Tuning a nanobody against an HPr family phosphocarrier protein

The target, an HPr family phosphocarrier protein from Alphaproteobacteria: MAAVTIQTGALGIKKKVLVTNARGLHARAAAKVVKLSEQFQCDITVRHGDQSASGKSMLDLLMLAATPGSEIEIEAHGADAVNAVDALAALVTRKFDEE

The starting nanobody: EVQLQASGGGFVQPGGSLRLSCAASGATFSVSVMGWFRQAPGKEREFVSAILRDDSTTHYYADSVKGRFTISRDNSKNTVYLQMNSLRAEDTATYYCAWGVANAGTLEFTYWGQGTQVTVSS

The two are predicted to dock like this:
Amino acid sequence: MAAVTIQTGALGIKKKVLVTNARGLHARAAAKVVKLSEQFQCDITVRHGDQSASGKSMLDLLMLAATPGSEIEIEAHGADAVNAVDALAALVTRKFDEE
Amino acid sequence: EVQLQASGGGFVQPGGSLRLSCAASGATFSVSVMGWFRQAPGKEREFVSAILRDDSTTHYYADSVKGRFTISRDNSKNTVYLQMNSLRAEDTATYYCAWGVANAGTLEFTYWGQGTQVTVSS
């Protein structure tokens, strides 16, 4: 069987990340998610449980109710989806720069 | 040097679920990505999903399986899994596991299993 090379830019990508800041995905944190998401040219979805939100919609993100200890999933499709997911996961991991 | 054995295929009705397993033996030190491909009769082999060896939180997937298939792995058993939910007739194919190397912007798969048949039919 010959080697097969797949370009990751043609794929969907998901990454799970734990929300560990004291206030969770509250208004200020959601605003930072929107601001960062707008820098990328891809579709960004954030999930918590069975709820999903556009990463570019403040109201959608707040409705996730992702409290401290929540596991969220960041998913993206598009030309720079890998960069978007990595940047957003890093923002969450550094507690939205709040602590 | 790396031998891959895929299993878990079978017959299932539309809407059903199956879980595929792929166990590796031999030297796996150079492998950084594990994944699944499928090939339906008369079609080219297509990518399904992949997971990194050292980062279980990151998954890649083809648009055709979005929201329905979940890849996972157990490095202590050198095994990768594909949980297939909400199966459709168009998912009917031989499923192959593959291992390889992740680079910037690409996944290169060089080790292949023999495949396991998945048939979704009323």

The site ran along the target's N-terminal stretch, from Met1 to Lys16, and took in nearby Glu75 and His77. The nanobody's CDR3 paired backbone to backbone with the strand containing Val4 and Ile6, while CDR2 paired with the strand containing Lys14 and Lys16. Framework aromatics covered the target's Val4, Ile6, Leu11 and Ile13. Residues are numbered sequentially along each chain, not by an antibody scheme.

All structures and binding effects here were computed, not measured. Every substitution was in the nanobody, and each mutant was compared with the parent, the best design up to that point.

Glu108→Phe changed a CDR3 residue that only grazed the target's Ala3, Val4 and Thr5. Predicted binding was reduced. The ring settled against Ala3 and the nanobody's Thr106 gained a hydrogen bond to Gln7, but Thr106 and Thr110 lost their packing on Thr5 and Ala3. The bulky ring may have displaced more than it added.

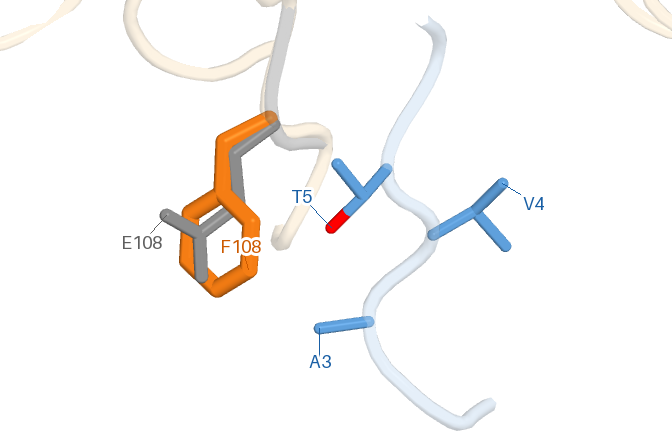
Glu108→Phe beside the target's Ala3, Val4 and Thr5, with the old side chain gray, the new one orange and target residues blue. Throughout, dashed lines are the polar contacts of just the one model drawn; some don't hold up in repeat predictions, and the text doesn't count them.

Gly105→Lys/Thr106→Met altered a glycine whose backbone bonded to the target's Thr8 and a threonine resting on Thr5. The pair was predicted to boost binding and became the parent. Both positions kept their contacts, and the nanobody's Ala104 added a backbone hydrogen bond to Thr8, although Lys66 and Phe109 slipped off the target's His77 and Ile6. Replacing a flexible glycine may have steadied the loop, but neither substitution can be credited alone.

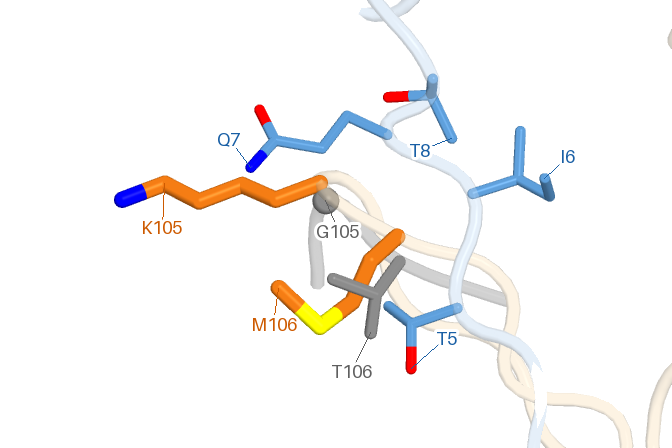
Gly105→Lys/Thr106→Met along the target's Thr5 to Thr8.

Leu107→Arg replaced a residue that paired with the backbone of the target's Ile6 and leaned on Thr8. This mutant was expected to be a far weaker binder, and it could not be placed reliably on the target. A long, charged side chain probably fitted poorly beside the hydrophobic Ile6 and Leu11.

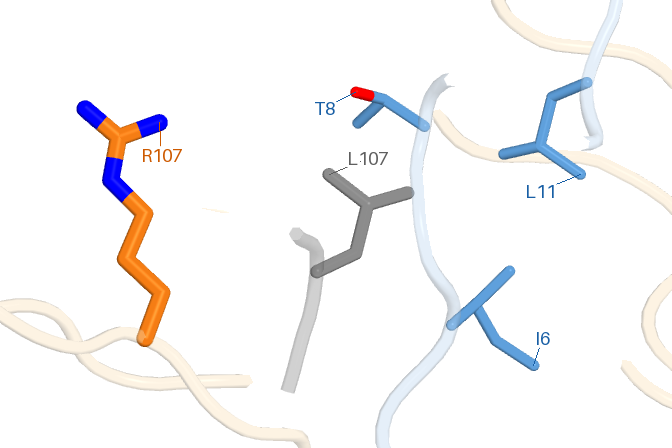
Leu107→Arg laid onto the parent's pose, with the target's Ile6, Thr8 and Leu11.

In CDR2, His59→Arg changed a residue bonded through its backbone to the target's Lys14. Predicted binding was essentially unchanged, so the parent stayed. Arginine kept that bond and formed a salt bridge with the target's Glu73, but also sat near Lys14 and Lys16. Attraction and repulsion plausibly cancelled.

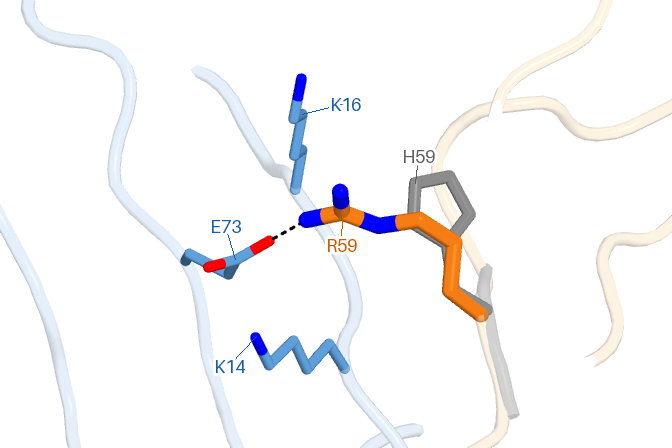
His59→Arg with the target's Lys14, Lys16 and Glu73.

Phe109→Val shrank a residue that shared a backbone hydrogen bond with the target's Val4. The substitution was predicted to diminish binding. The bond survived, but the nanobody's Thr110 came away from Ala3. The ring may have helped hold this end of CDR3 in shape.

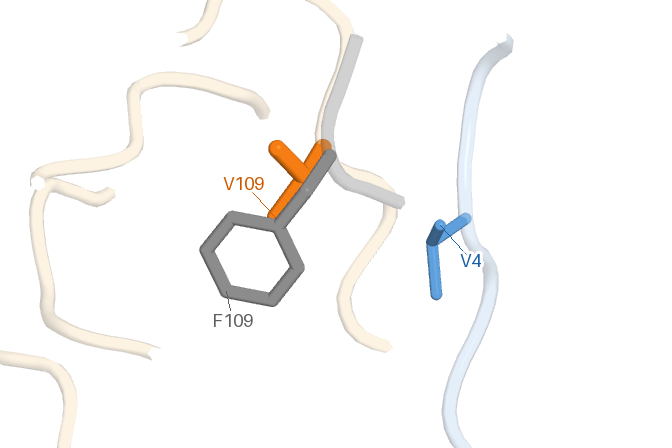
Phe109→Val next to the target's Val4.

Lys105→Gly/Glu108→Thr restored glycine at the backbone contact with the target's Thr8 and replaced the glutamate skimming Ala3 to Thr5. The mutant was inferior by the score. Thr108 hydrogen-bonded to Thr5, but the nanobody lost the bond from Ala104 to Thr8 and the packing of Thr110 on Ala3. A looser loop would fit this result, though either substitution could have been responsible.

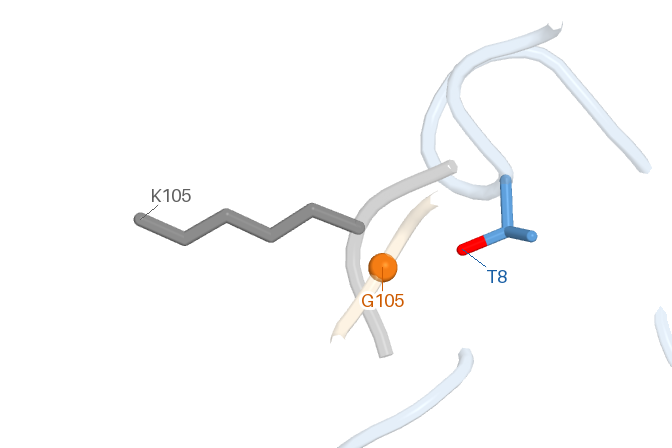
Lys105→Gly at the target's Thr8.

Thr57→Ser/Leu107→Pro involved both loops: Thr57 lay against the target's Lys16 and paired with its backbone, while Leu107 paired with Ile6 and touched Thr8. Predicted binding fell sharply, and no dependable model of the complex emerged. Proline lacks the amide hydrogen used in strand pairing, which makes it the likelier cause, although the serine was not tested alone.

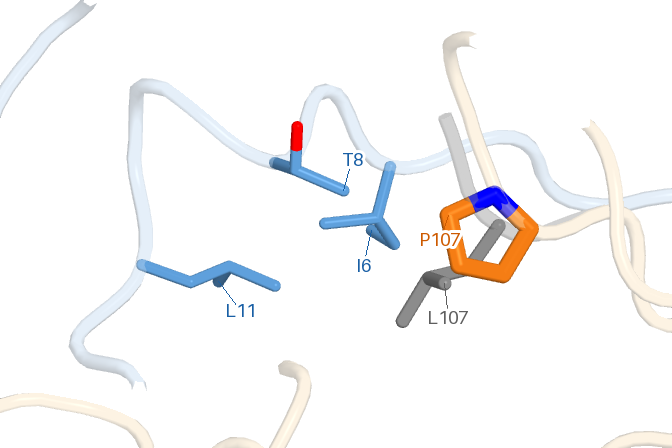
Leu107→Pro laid onto the parent's pose, with the target's Ile6, Thr8 and Leu11.

Asp55→Glu lengthened a CDR2 side chain that formed a salt bridge with the target's Lys15. The mutant was expected to be a stronger binder and took over as the parent. Glu55 itself made no lasting contact with the target. Instead, the nanobody's Ser56 replaced Thr57 as the backbone partner of Lys16, and both Ser56 and Thr58 packed on Lys15. Giving up the salt bridge apparently let the loop lie more favorably along the strand.

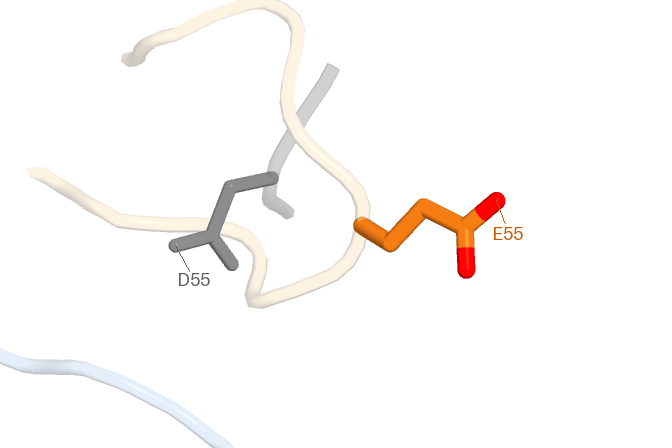
Asp55→Glu with the old binder laid onto the new pose and no target residue near enough to draw.

His59→Ile replaced a histidine that by now both paired with the target's Lys14 and packed against it. Predicted binding was greatly improved, and this became the parent. Isoleucine kept only the backbone bond, so the contacts do not explain the gain. One possibility is that a beta-branched residue, which favors extended backbone, held CDR2 ready for pairing.

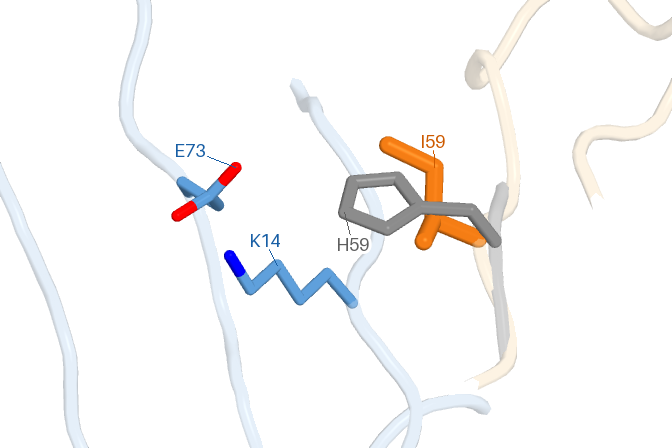
His59→Ile with the target's Lys14 and Glu73.

Met106→Glu put a charge on the residue lying over the target's Thr5. Predicted binding hardly moved, and methionine was retained. Glutamate still covered Thr5 and also packed on and hydrogen-bonded to Gln7. On this polar face of the strand, the new bond may merely have repaid the cost of shedding water.

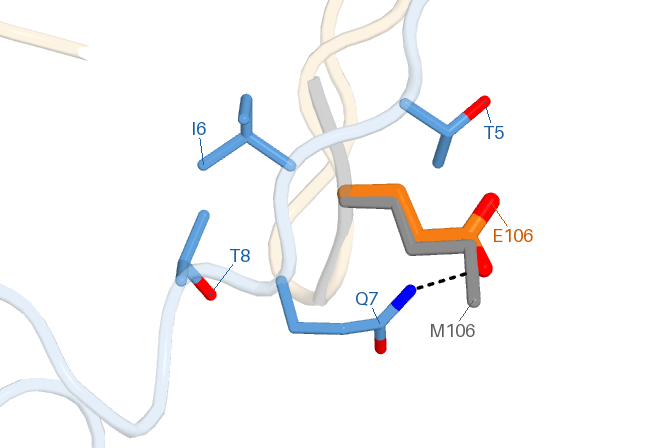
Met106→Glu along the target's Thr5 to Thr8.

Thr58→Ser removed a methyl group from a residue nestled against the target's Ile13 and Lys15. This was predicted to diminish binding greatly. Serine made only glancing contact there, and the nanobody's Ser56 lost its backbone bond to Lys16, although Thr110 regained Ala3. Threonine's small branch probably both filled the space and kept the loop aligned.

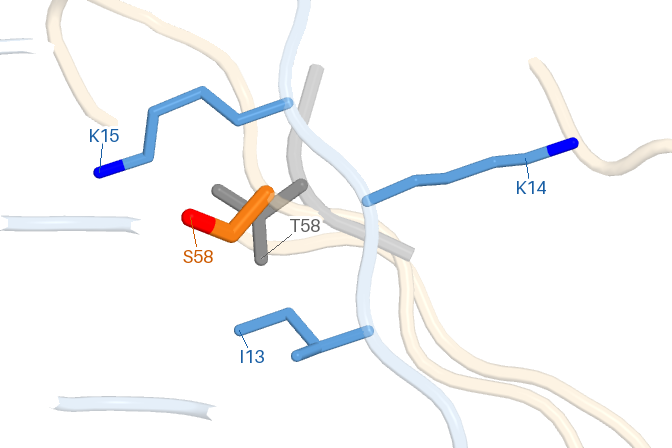
Thr58→Ser beside the target's Ile13, Lys14 and Lys15.

Lys105→Asn swapped a residue that held the target's Thr8 through its backbone. The mutant was about level with the parent by the score and was not kept. Asparagine preserved those bonds, while the nanobody's Ala104 let go of Thr8 and Thr110 picked up Ala3. Lysine's charge therefore seemed dispensable.

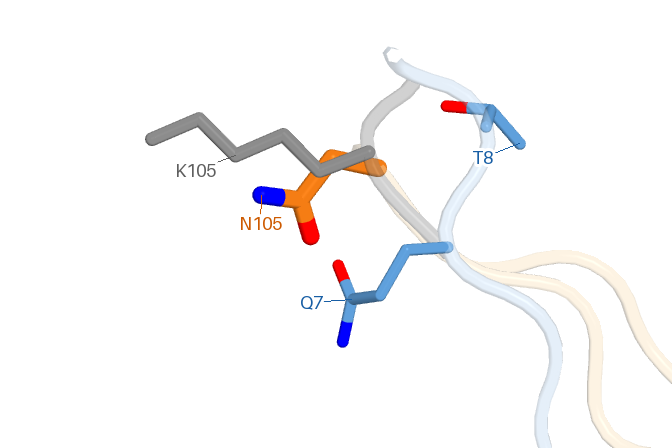
Lys105→Asn near the target's Gln7 and Thr8.

Thr57→Ala/Thr58→Asp changed one threonine that now only brushed the target's Lys14 and Lys16 and another that packed on Ile13 and Lys15. A weaker binder was predicted. Ala57 had no stable contact. Asp58 formed a salt bridge with Lys15, but left Ile13 and came near the target's negatively charged Asp86, and the nanobody's Ser56 lost its hold on Lys15 and Lys16. The new ion pair apparently could not offset these costs.

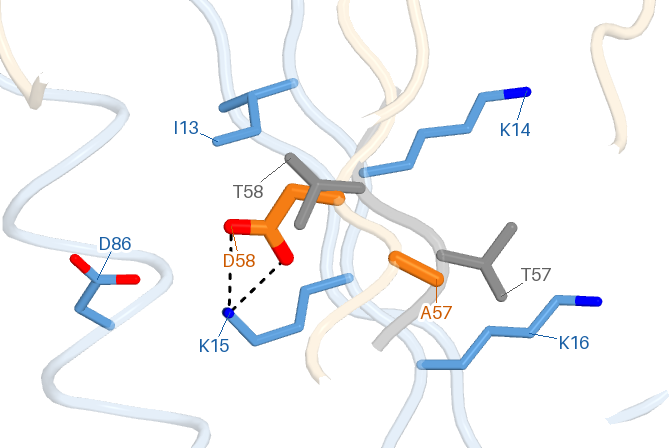
Thr57→Ala/Thr58→Asp with the target's Ile13 to Lys16 and Asp86.

Thr58→Arg/Ile59→Asn replaced the threonine on the target's Ile13 and Lys15 along with the isoleucine paired with Lys14. Predicted binding was much reduced. Arg58 kept the packing and reached the target's Asp86 for a salt bridge, and Asn59 paired with and packed on Lys14. The nanobody's Thr57 bonded to the Lys16 backbone, and its Lys66 approached both Glu75 and Arg47 of the target, but Ser56 again lost its contacts. Removing two beta-branched residues may have unsettled the strand, though their effects cannot be separated.

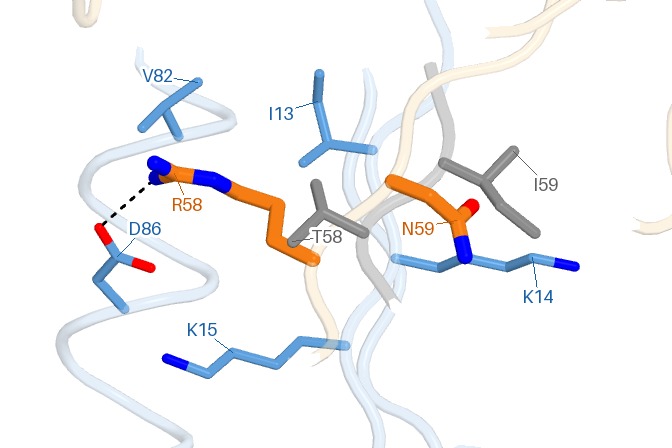
Thr58→Arg/Ile59→Asn with the target's Ile13 to Lys15, Val82 and Asp86.

Thr57→Glu/Thr58→Tyr enlarged both the residue skirting the target's Lys14 and Lys16 and the one seated on Ile13 and Lys15. The result was far inferior by the score. Glu57 scarcely reached Lys14, while Tyr58 kept the old packing, extended it to the target's Val85 and Asp86, and hydrogen-bonded to Asp86. The nanobody's Ser56 traded its Lys15 packing and Lys16 pairing for a backbone bond to Lys15. Every mutant with a change at position 58 lost that pairing, suggesting that loop alignment mattered more than added contact.

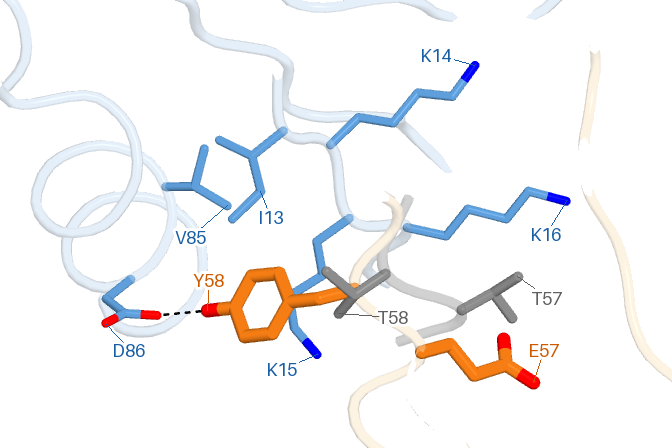
Thr57→Glu/Thr58→Tyr with the target's Ile13 to Lys16, Val85 and Asp86.

Glu108→Asp shortened the side chain lying loosely over the target's Ala3, Val4 and Thr5. Predicted binding was about the same, and glutamate stayed. Aspartate added a hydrogen bond to Thr5, but such a bond was probably worth little where water could supply one too.

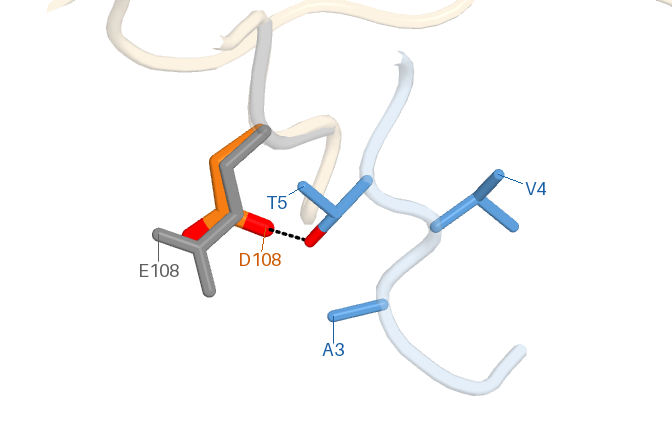
Glu108→Asp beside the target's Ala3, Val4 and Thr5.

Phe109→Val was tried again, this time in a parent whose ring packed on the target's Ile6 while its backbone paired with Val4. The mutant was expected to be a weaker binder. Valine kept the pairing but no longer reached Ile6, so here the likely cost included lost hydrophobic cover.

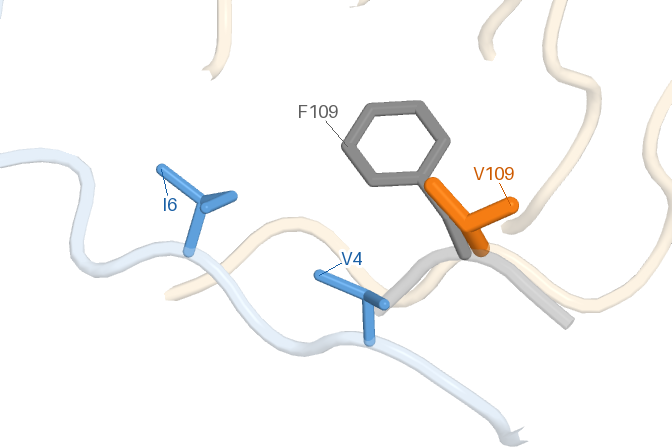
Phe109→Val with the target's Val4 and Ile6.

The best design overall carried Asp55→Glu/His59→Ile/Gly105→Lys/Thr106→Met. It was predicted to bind far better than the starting nanobody, and its interface was modelled with confidence.

Its sequence: EVQLQASGGGFVQPGGSLRLSCAASGATFSVSVMGWFRQAPGKEREFVSAILRDESTTIYYADSVKGRFTISRDNSKNTVYLQMNSLRAEDTATYYCAWGVANAKMLEFTYWGQGTQVTVSS

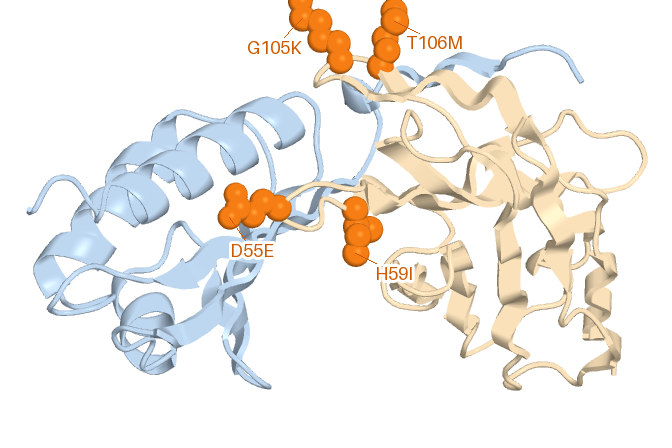
The whole final complex, with the target pale blue, the nanobody pale orange and side chains that differ from the start as orange spheres.

For this target, the predictions favored backbone pairing along two strands. Nanobody positions 105, 107 and 109 met the target's Thr8, Ile6 and Val4, while 56, 59 and 61 met Lys16, Lys14 and Gly12. Around them, the framework's Phe37, Phe47, Tyr60, Tyr61 and Trp112, never varied here, covered the hydrophobic stretch from Met1 to Ile13.

The preferred side chains were leucine at 107, the large aromatic phenylalanine at 109, and beta-branched threonine and isoleucine at 58 and 59. Glutamate was favored over aspartate at 55, apparently for its effect on the loop. There was more latitude at 105 (lysine or asparagine), 106 (methionine or glutamate) and 108 (either acid). The predictions argued against arginine or proline at 107, a smaller residue at 109, a bulky ring at 108, and every replacement tried for Thr58. New salt bridges and side-chain hydrogen bonds brought no predicted gain, so the models favored keeping the strands aligned and the hydrophobic contacts snug.